Side-chain changes in a minibinder against a DinB-like domain

The site poses a problem of mixed chemistry: a long, mostly helical surface where methionines, aliphatic side chains and aromatic rings lie among lysines and an arginine. A binder has to cover the nonpolar stretches without burying charges unpaired. The target is a DinB-like domain-containing protein from the Bacteroidota/Chlorobiota group, and the binder has 89 residues.

Target sequence: MSNEKTKALIKTYQMARNLSNYYISKMEGIDIHKVYEVNGVQMNSAYWILAHLVWTEHFLIVEGIGGESMGIEWLNDFGFGSAPDKIRNKPPIEEVKQRFEDVHNRSMDILNKLTDEQMKEGNNIEANFGGSKDKFHVLMHAIRHEPMHIGQLSWILKANGVRLT

Starting binder: MTKERIAEILDRAAEQRDALQERMDEFDDNDPSEEEIIRLLEKMIIVYFSQGSLEFFYDNFNMDDDFFEKQNKAPRADIEALFKEFDEE

A model of the two together, with the target as the first chain:
């Protein structure tokens, strides 16, 4: 069975993750929990962005494509409709960083075993992206979603005086 | 940079995002090569990264201007990269 298209998407997802890791590595020394607020509008914190990316990868890839769960209870607070000021549980940042790696490693294990034919099958979370519920469109959404939030993180870092060349 | 200019940039980014997404949605019908898939998705990474950065800046536009001046300006390079991507033909 061919996996040519799946391999191409995996390579691109890894490129997106490399971009993420660069910006996440620059979070040292800032107030990661700071929420910017102007005229009553609250913005995402750096902490929330990282935790939300862990939740999103787990939701889209581990659950959506793999049909699995890693049983990480605190992720439930960082999904749809979550916000920095409404979080009940805030695990230490080092645990969030560890789970960022753990979930990604599991996601790569899942994706590397799939053929293009299997990726055309319906996802396990009933998500529709671009008019399709197949696993290809779930993965393409993951590839798009992560850079958007890392763009938000990059601005937070620049606003805190972090040099990003 | 004015709020109107930022909104214009965001509108252009949204147009490019939508065009790229339509190409991805026709993925199987176009039968793209591995190289074509990677290049298209690399462009989407740049566009979505830039959208995220610009939306954060746009929502904070009227936040303390002295704050941003002291922190070496908004992420101009990200905005210029987005425009360069869209204007190269």
């Amino acid at each position: 069975m061919s996996n040519e298209k799946t391999k191409a998407l995996i390579k691109t997802y890894q490129m997106a993750r490399n971009l993420s890791n660069y910006y996440i590595s620059k979070m040292e020394g800032i107030d990661i929990h700071k929420v910017y607020e102007v005229n009553g509008v609250q913005m995402n914190s750096a902490y929330w962005i990282l935790a939300h990316l862990v939740w999103t990868e787990h939701f889209l890839i581990v659950e959506g494509i793999g049909g699995e769960s890693m049983g990480i209870e605190w992720l439930n607070d960082f999904g749809f409709g979550s916000a920095p000021d409404k979080i009940r549980n805030k695990p230490p940042i080092e645990e969030v960083k560890q789970r960022f790696e753990d979930v990604h490693n599991r996601s790569m294990d899942i994706l590397n075993k799939l053929t293009d034919e299997q990726m055309k099958e319906g996802n396990n979370i009933e998500a529709n992206f671009g008019g399709s519920k197949d696993k290809f469109h779930v993965l393409m959404h993951a590839i798009r979603h992560e850079p958007m939030h890392i763009g938000q993180l990059s601005w937070i870092l620049k606003a805190n005086g972090v040099r990003l060349t | 940079m004015t709020k109107e200019r930022i909104a214009e940039i965001l509108d252009r980014a949204a147009e490019q995002r939508d065009a790229l997404q339509e190409r991805m949605d026709e993925f199987d019908d176009n039968d793209p090569s591995e190289e074509e898939i990677i290049r298209l998705l690399e462009k989407m990474i740049i566009v979505y990264f830039s959208q995220g950065s610009l939306e954060f800046f746009y929502d904070n536009f009227n936040m303390d201007d002295d704050f941003f001046e002291k922190q070496n300006k908004a992420p101009r390079a990200d905005i210029e990269a987005l425009f360069k991507e869209f204007d190269e033909e």

All structures and effects reported here are computed, not measured. Each trial changes the parent, meaning the best design so far, and is compared with it.

Trial 1. Carrying M to W at position 44 and I to L at position 45, the binder is predicted to bind worse than the parent. Both sit in helix 2, where M44 rests on target R144 and I45 on target A16, I143 and P147. The variant has no reliable pose. The bulky indole or the shifted aliphatic branch may spoil the fit. The parent stays.

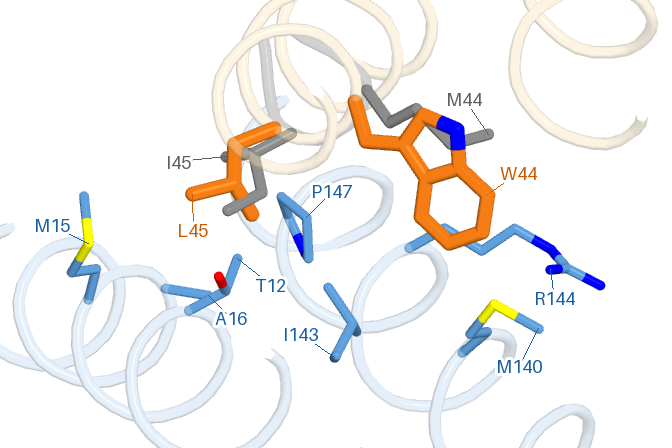
I to L at 45 and M to W at 44 near target A16, I143, R144 and P147, with old side chains gray, new ones orange and target residues blue. Throughout, dashed lines are the polar contacts of just the one model drawn; the discussion ignores those that don't recur across predictions.

Trial 2. Logged E to D at position 42, F to W at 56 and Q to L at 71; predicted affinity worsens. In the parent, E42 lies against target M15, F56 fits among target M43, Q152, W155 and I156, and Q71 grazes target K158. The new complex is too uncertain to read. Tryptophan may be too large for the space around F56, though it is not tested alone. Nothing is kept.

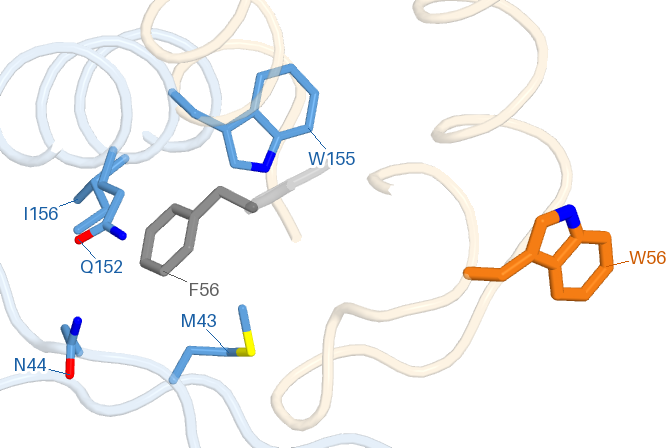
F to W at 56, overlaid on the parent's pose, with target M43, Q152, W155 and I156.

Trial 3. With I to F at position 37, F to Y at 56 and N to Y at 62, predicted affinity is compromised. I37 lies on target K5 and A8, while loop residue N62 has no lasting contact. No trustworthy pose emerges. A ring at 37 could crowd the target helix, and a hydroxyl at 56 could be buried without a partner. The changes are dropped.

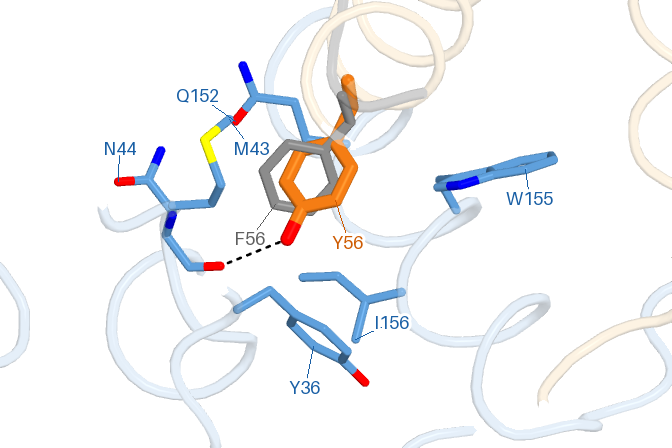
F to Y at 56 with target Y36, M43, Q152, W155 and I156.

Trial 4. Changing Q to M at position 21, Y to L at 48 and Q to F at 71 seems to hurt modelled binding. Y48 covers target R144 and M148, while the two glutamines only brush target R144 and K158. All three changes remove polar groups, but with the variant's placement unresolved, the contacts cannot say which matters. The parent stands.

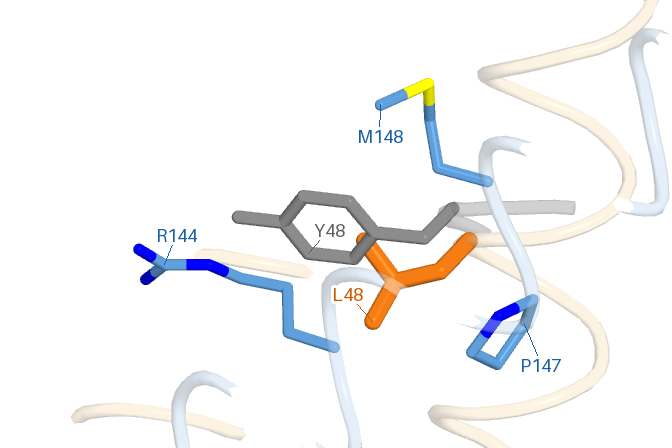
Y to L at 48 with target R144, P147 and M148.

Trial 5. Computed against the parent, Q to M at position 21, E to D at 34 and F to E at 67 come out negative for binding. E34 lies on target A8 and forms a salt bridge with target K11; F67, in helix 3, has no regular partner. Aspartate keeps the charge but may lack the reach, an inference the uncertain pose cannot confirm. None is retained.

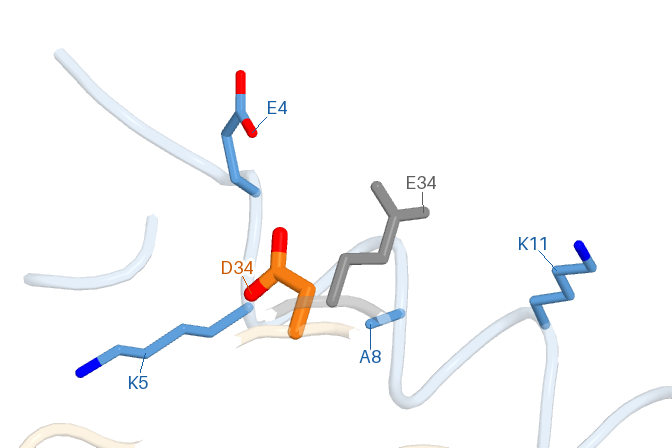
E to D at 34 with target E4, K5, A8 and K11.

Trial 6. Carrying I to M at position 37, F to I at 68 and P to D at 75, the binder is expected to bind like the parent. M37 keeps the contacts with target K5 and A8. I68 loses target W155, which binder F67 now touches and binder S53 hydrogen-bonds. D75 turns a packing contact with target K158 into a salt bridge. Gains and losses plausibly cancel, and the parent stays.

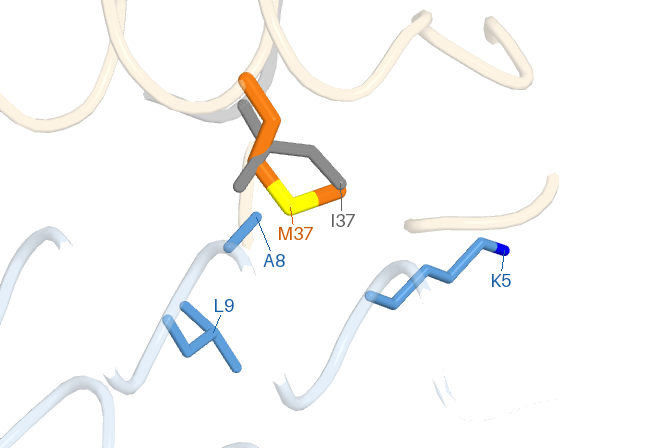
I to M at 37 with target K5, A8 and L9.

Trial 7. Logged F to E at position 56, A to K at 74 and D to E at 78; predicted affinity falls. The latter two positions, in helix 3, make no consistent target contact. Suspicion therefore rests on trading the ring beside target M43, W155 and I156 for a carboxylate, which is costly to bury. The variant cannot be placed reliably and is discarded.

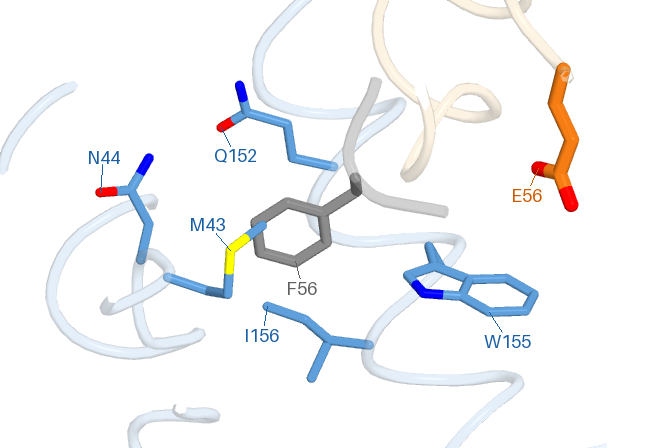
F to E at 56, overlaid on the parent's pose, with target M43, Q152, W155 and I156.

Trial 8. With F to L at position 27, I to W at 45 and Q to E at 71, predicted affinity is weaker. F27, in helix 1, leans on target K5, and I45 sits closely against target A16, I143 and P147. No dependable pose results. Together with trial 1, this suggests that position 45 is sensitive to shape, though neither trial isolates it. The parent continues.

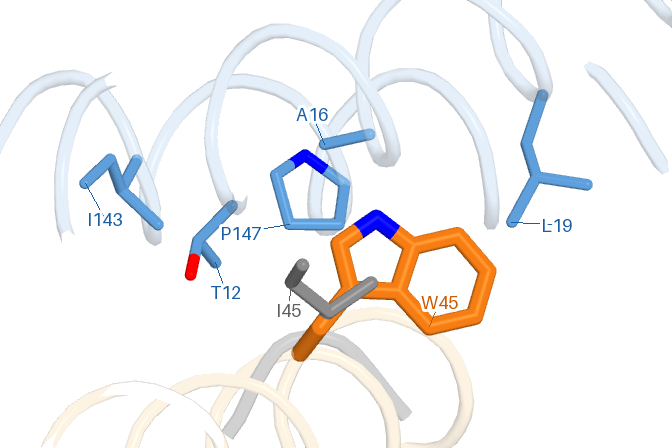
I to W at 45 with target T12, A16, L19, I143 and P147.

Trial 9. Changing L to R at position 41, F to M at 57 and Q to E at 71 appears to hurt modelled binding. L41 nestles among target L9, T12 and I143, and F57 lies on target W155. Glutamate at 71 could in principle pair with target K158, but the pose is too doubtful to tell. A long, charged arginine in the largely nonpolar space at 41 is a plausible culprit. Nothing carries forward.

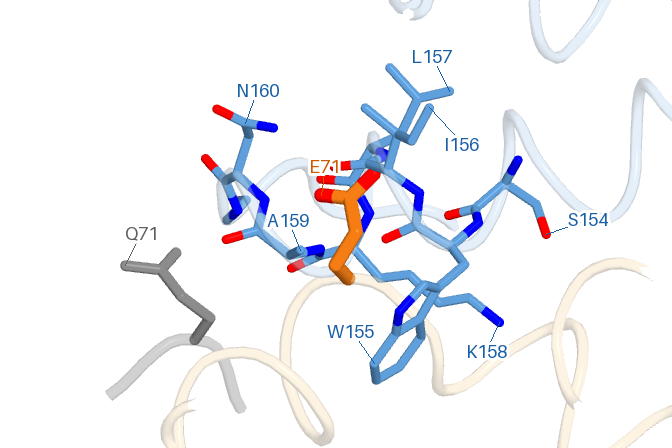
Q to E at 71, overlaid on the parent's pose, with target W155, K158 and A159.

Trial 10. Computed against the parent, E to D at position 34, L to Y at 41 and E to Y at 42 are negative for binding. The set shortens the partner of target K11 and puts two rings where the parent meets target T12 and M15. The complex is again unresolved. Tyrosine, like arginine, may be too large at 41. The parent is kept.

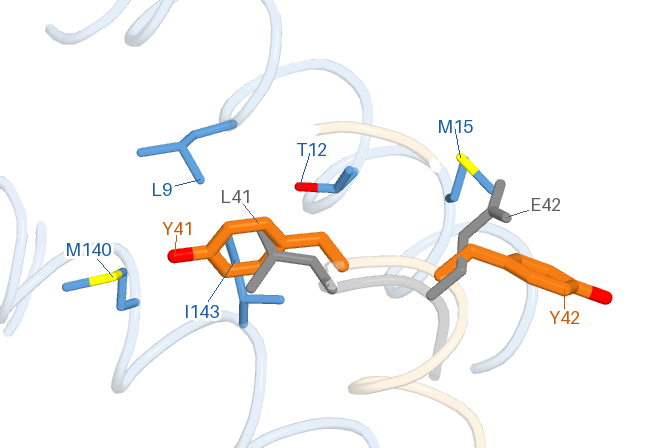
L to Y at 41 and E to Y at 42 with target L9, T12, M15 and I143.

Trial 11. Carrying D to F at position 28, L to T at 41 and F to K at 61, the binder is predicted to bind better than the parent. Position 28 gives up its salt bridge with target K5 and lays a ring against target K5, F136 and M140. The smaller T41 lets go of target L9 and I143 but hydrogen-bonds to target T12, while binder M44 picks up I143. Loop position 61 stays off the target. New nonpolar burial and a matched hydroxyl may both contribute. This variant becomes the parent.

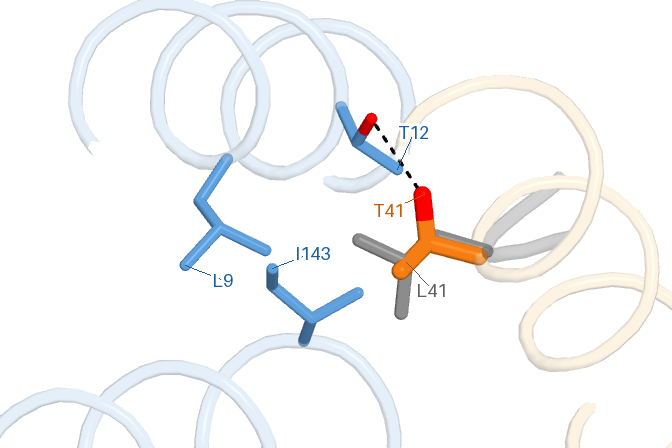
L to T at 41 with target L9, T12 and I143.

Trial 12. Logged M to E at position 24, P to E at 32 and F to V at 49; predicted affinity worsens sharply. M24 rests on target M140, and loop residue P32 on target K5. F49 spans target L19, Y23, P147, I150, G151 and S154. Valine probably leaves that pocket underfilled, and glutamate at 24 would face a nonpolar patch. No credible pose remains, and the changes are dropped.

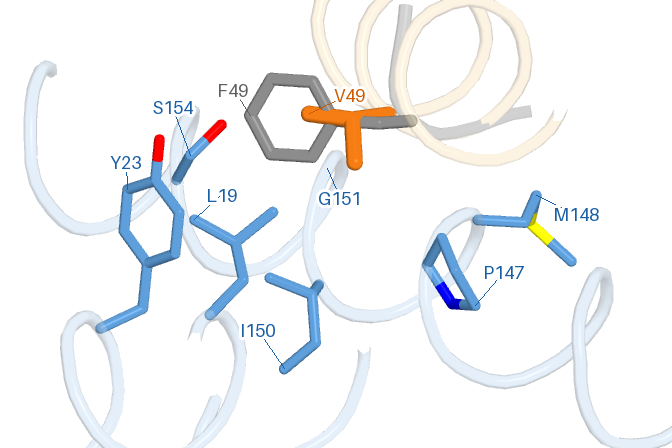
F to V at 49 with target L19, Y23, P147, I150, G151 and S154.

Trial 13. With F to A at position 27 and Y to N at 48, predicted affinity improves. Position 27 has no persistent contact in this parent or the variant, and N48 still meets target R144 and M148. Elsewhere, binder Q21 gains target M140, binder M24 gains target F136, and the F28 backbone hydrogen-bonds to target K5, while binder D31 loses its salt bridge to K5. Trimming two rings may let helix 1 settle differently. Both changes pass into the new parent.

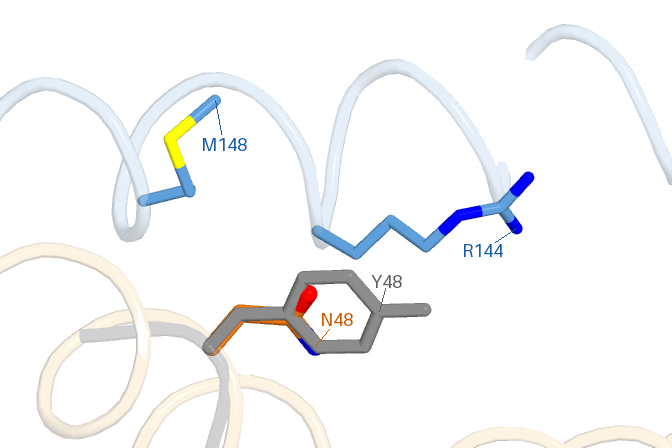
Y to N at 48 with target R144 and M148.

Trial 14. Changing E to A at position 34 and N to K at 62 seems to hurt modelled binding. A34 loses the salt bridge with target K11 and only skims target E4 and A8. Position 62 remains marginal, near target N39. Binder T41 also loses its hydrogen bond to target T12. The lost polar pairs probably outweigh some added packing elsewhere, consistent with both earlier trials that shorten E34. The parent stays.

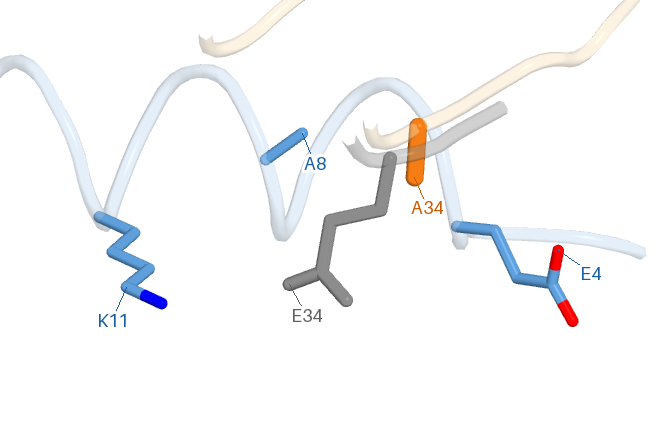
E to A at 34 with target E4, A8 and K11.

Trial 15. Computed against the parent, R to D at position 17, S to F at 53 and F to V at 57 are positive for binding. In helix 1, an arginine lying against target R144 gives way to a salt bridge with it. Where serine touches only target G151, F53 also covers target S154, W155 and K158, while V57 largely withdraws from W155. Glycine leaves room for a ring, so both packing and charge pairing may help. All three are kept.

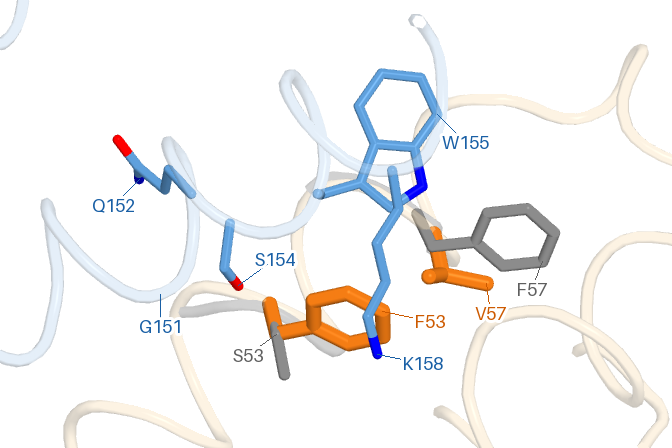
S to F at 53 and F to V at 57 with target G151, S154, W155 and K158.

The best design overall is that of trial 15, which also carries the changes of trials 11 and 13. It is predicted to bind far better than the start, with a confidently modelled interface.

Final binder: MTKERIAEILDRAAEQDDALQERMDEAFDNDPSEEEIIRLTEKMIIVNFSQGFLEFVYDNKNMDDDFFEKQNKAPRADIEALFKEFDEE

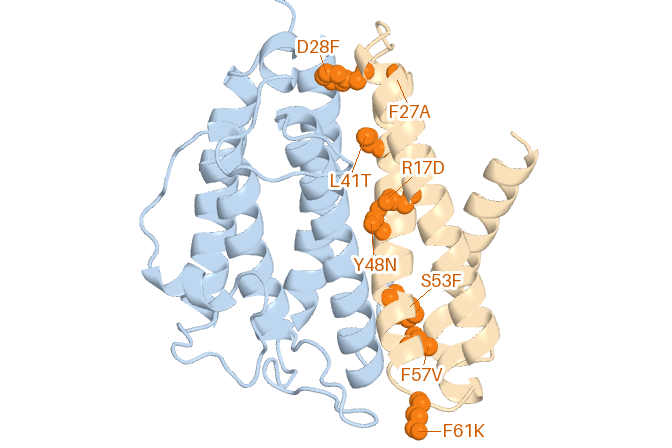
The final complex, with the target pale blue, the binder pale orange and side chains that differ from the start as orange spheres.

The predictions favor a binder anchored by helix 2, although grouped changes leave each residue's share uncertain. They favor isoleucine at 45 against target A16, I143 and P147, and phenylalanines at 49, 53 and 56 running from target L19 and Y23 past G151 to W155 and M43. Helix 1 adds a second nonpolar patch, with M24 and F28 against target F136. The favored polar partners are an acid at 17 for target R144, a glutamate at 34 for target K11 and a small hydroxyl side chain at 41 for target T12, while asparagine suffices at 48. The predictions argue against large residues at 41, reshaping 45, shrinking 49, shortening 34, putting charge at 24, and replacing F56, even with another aromatic.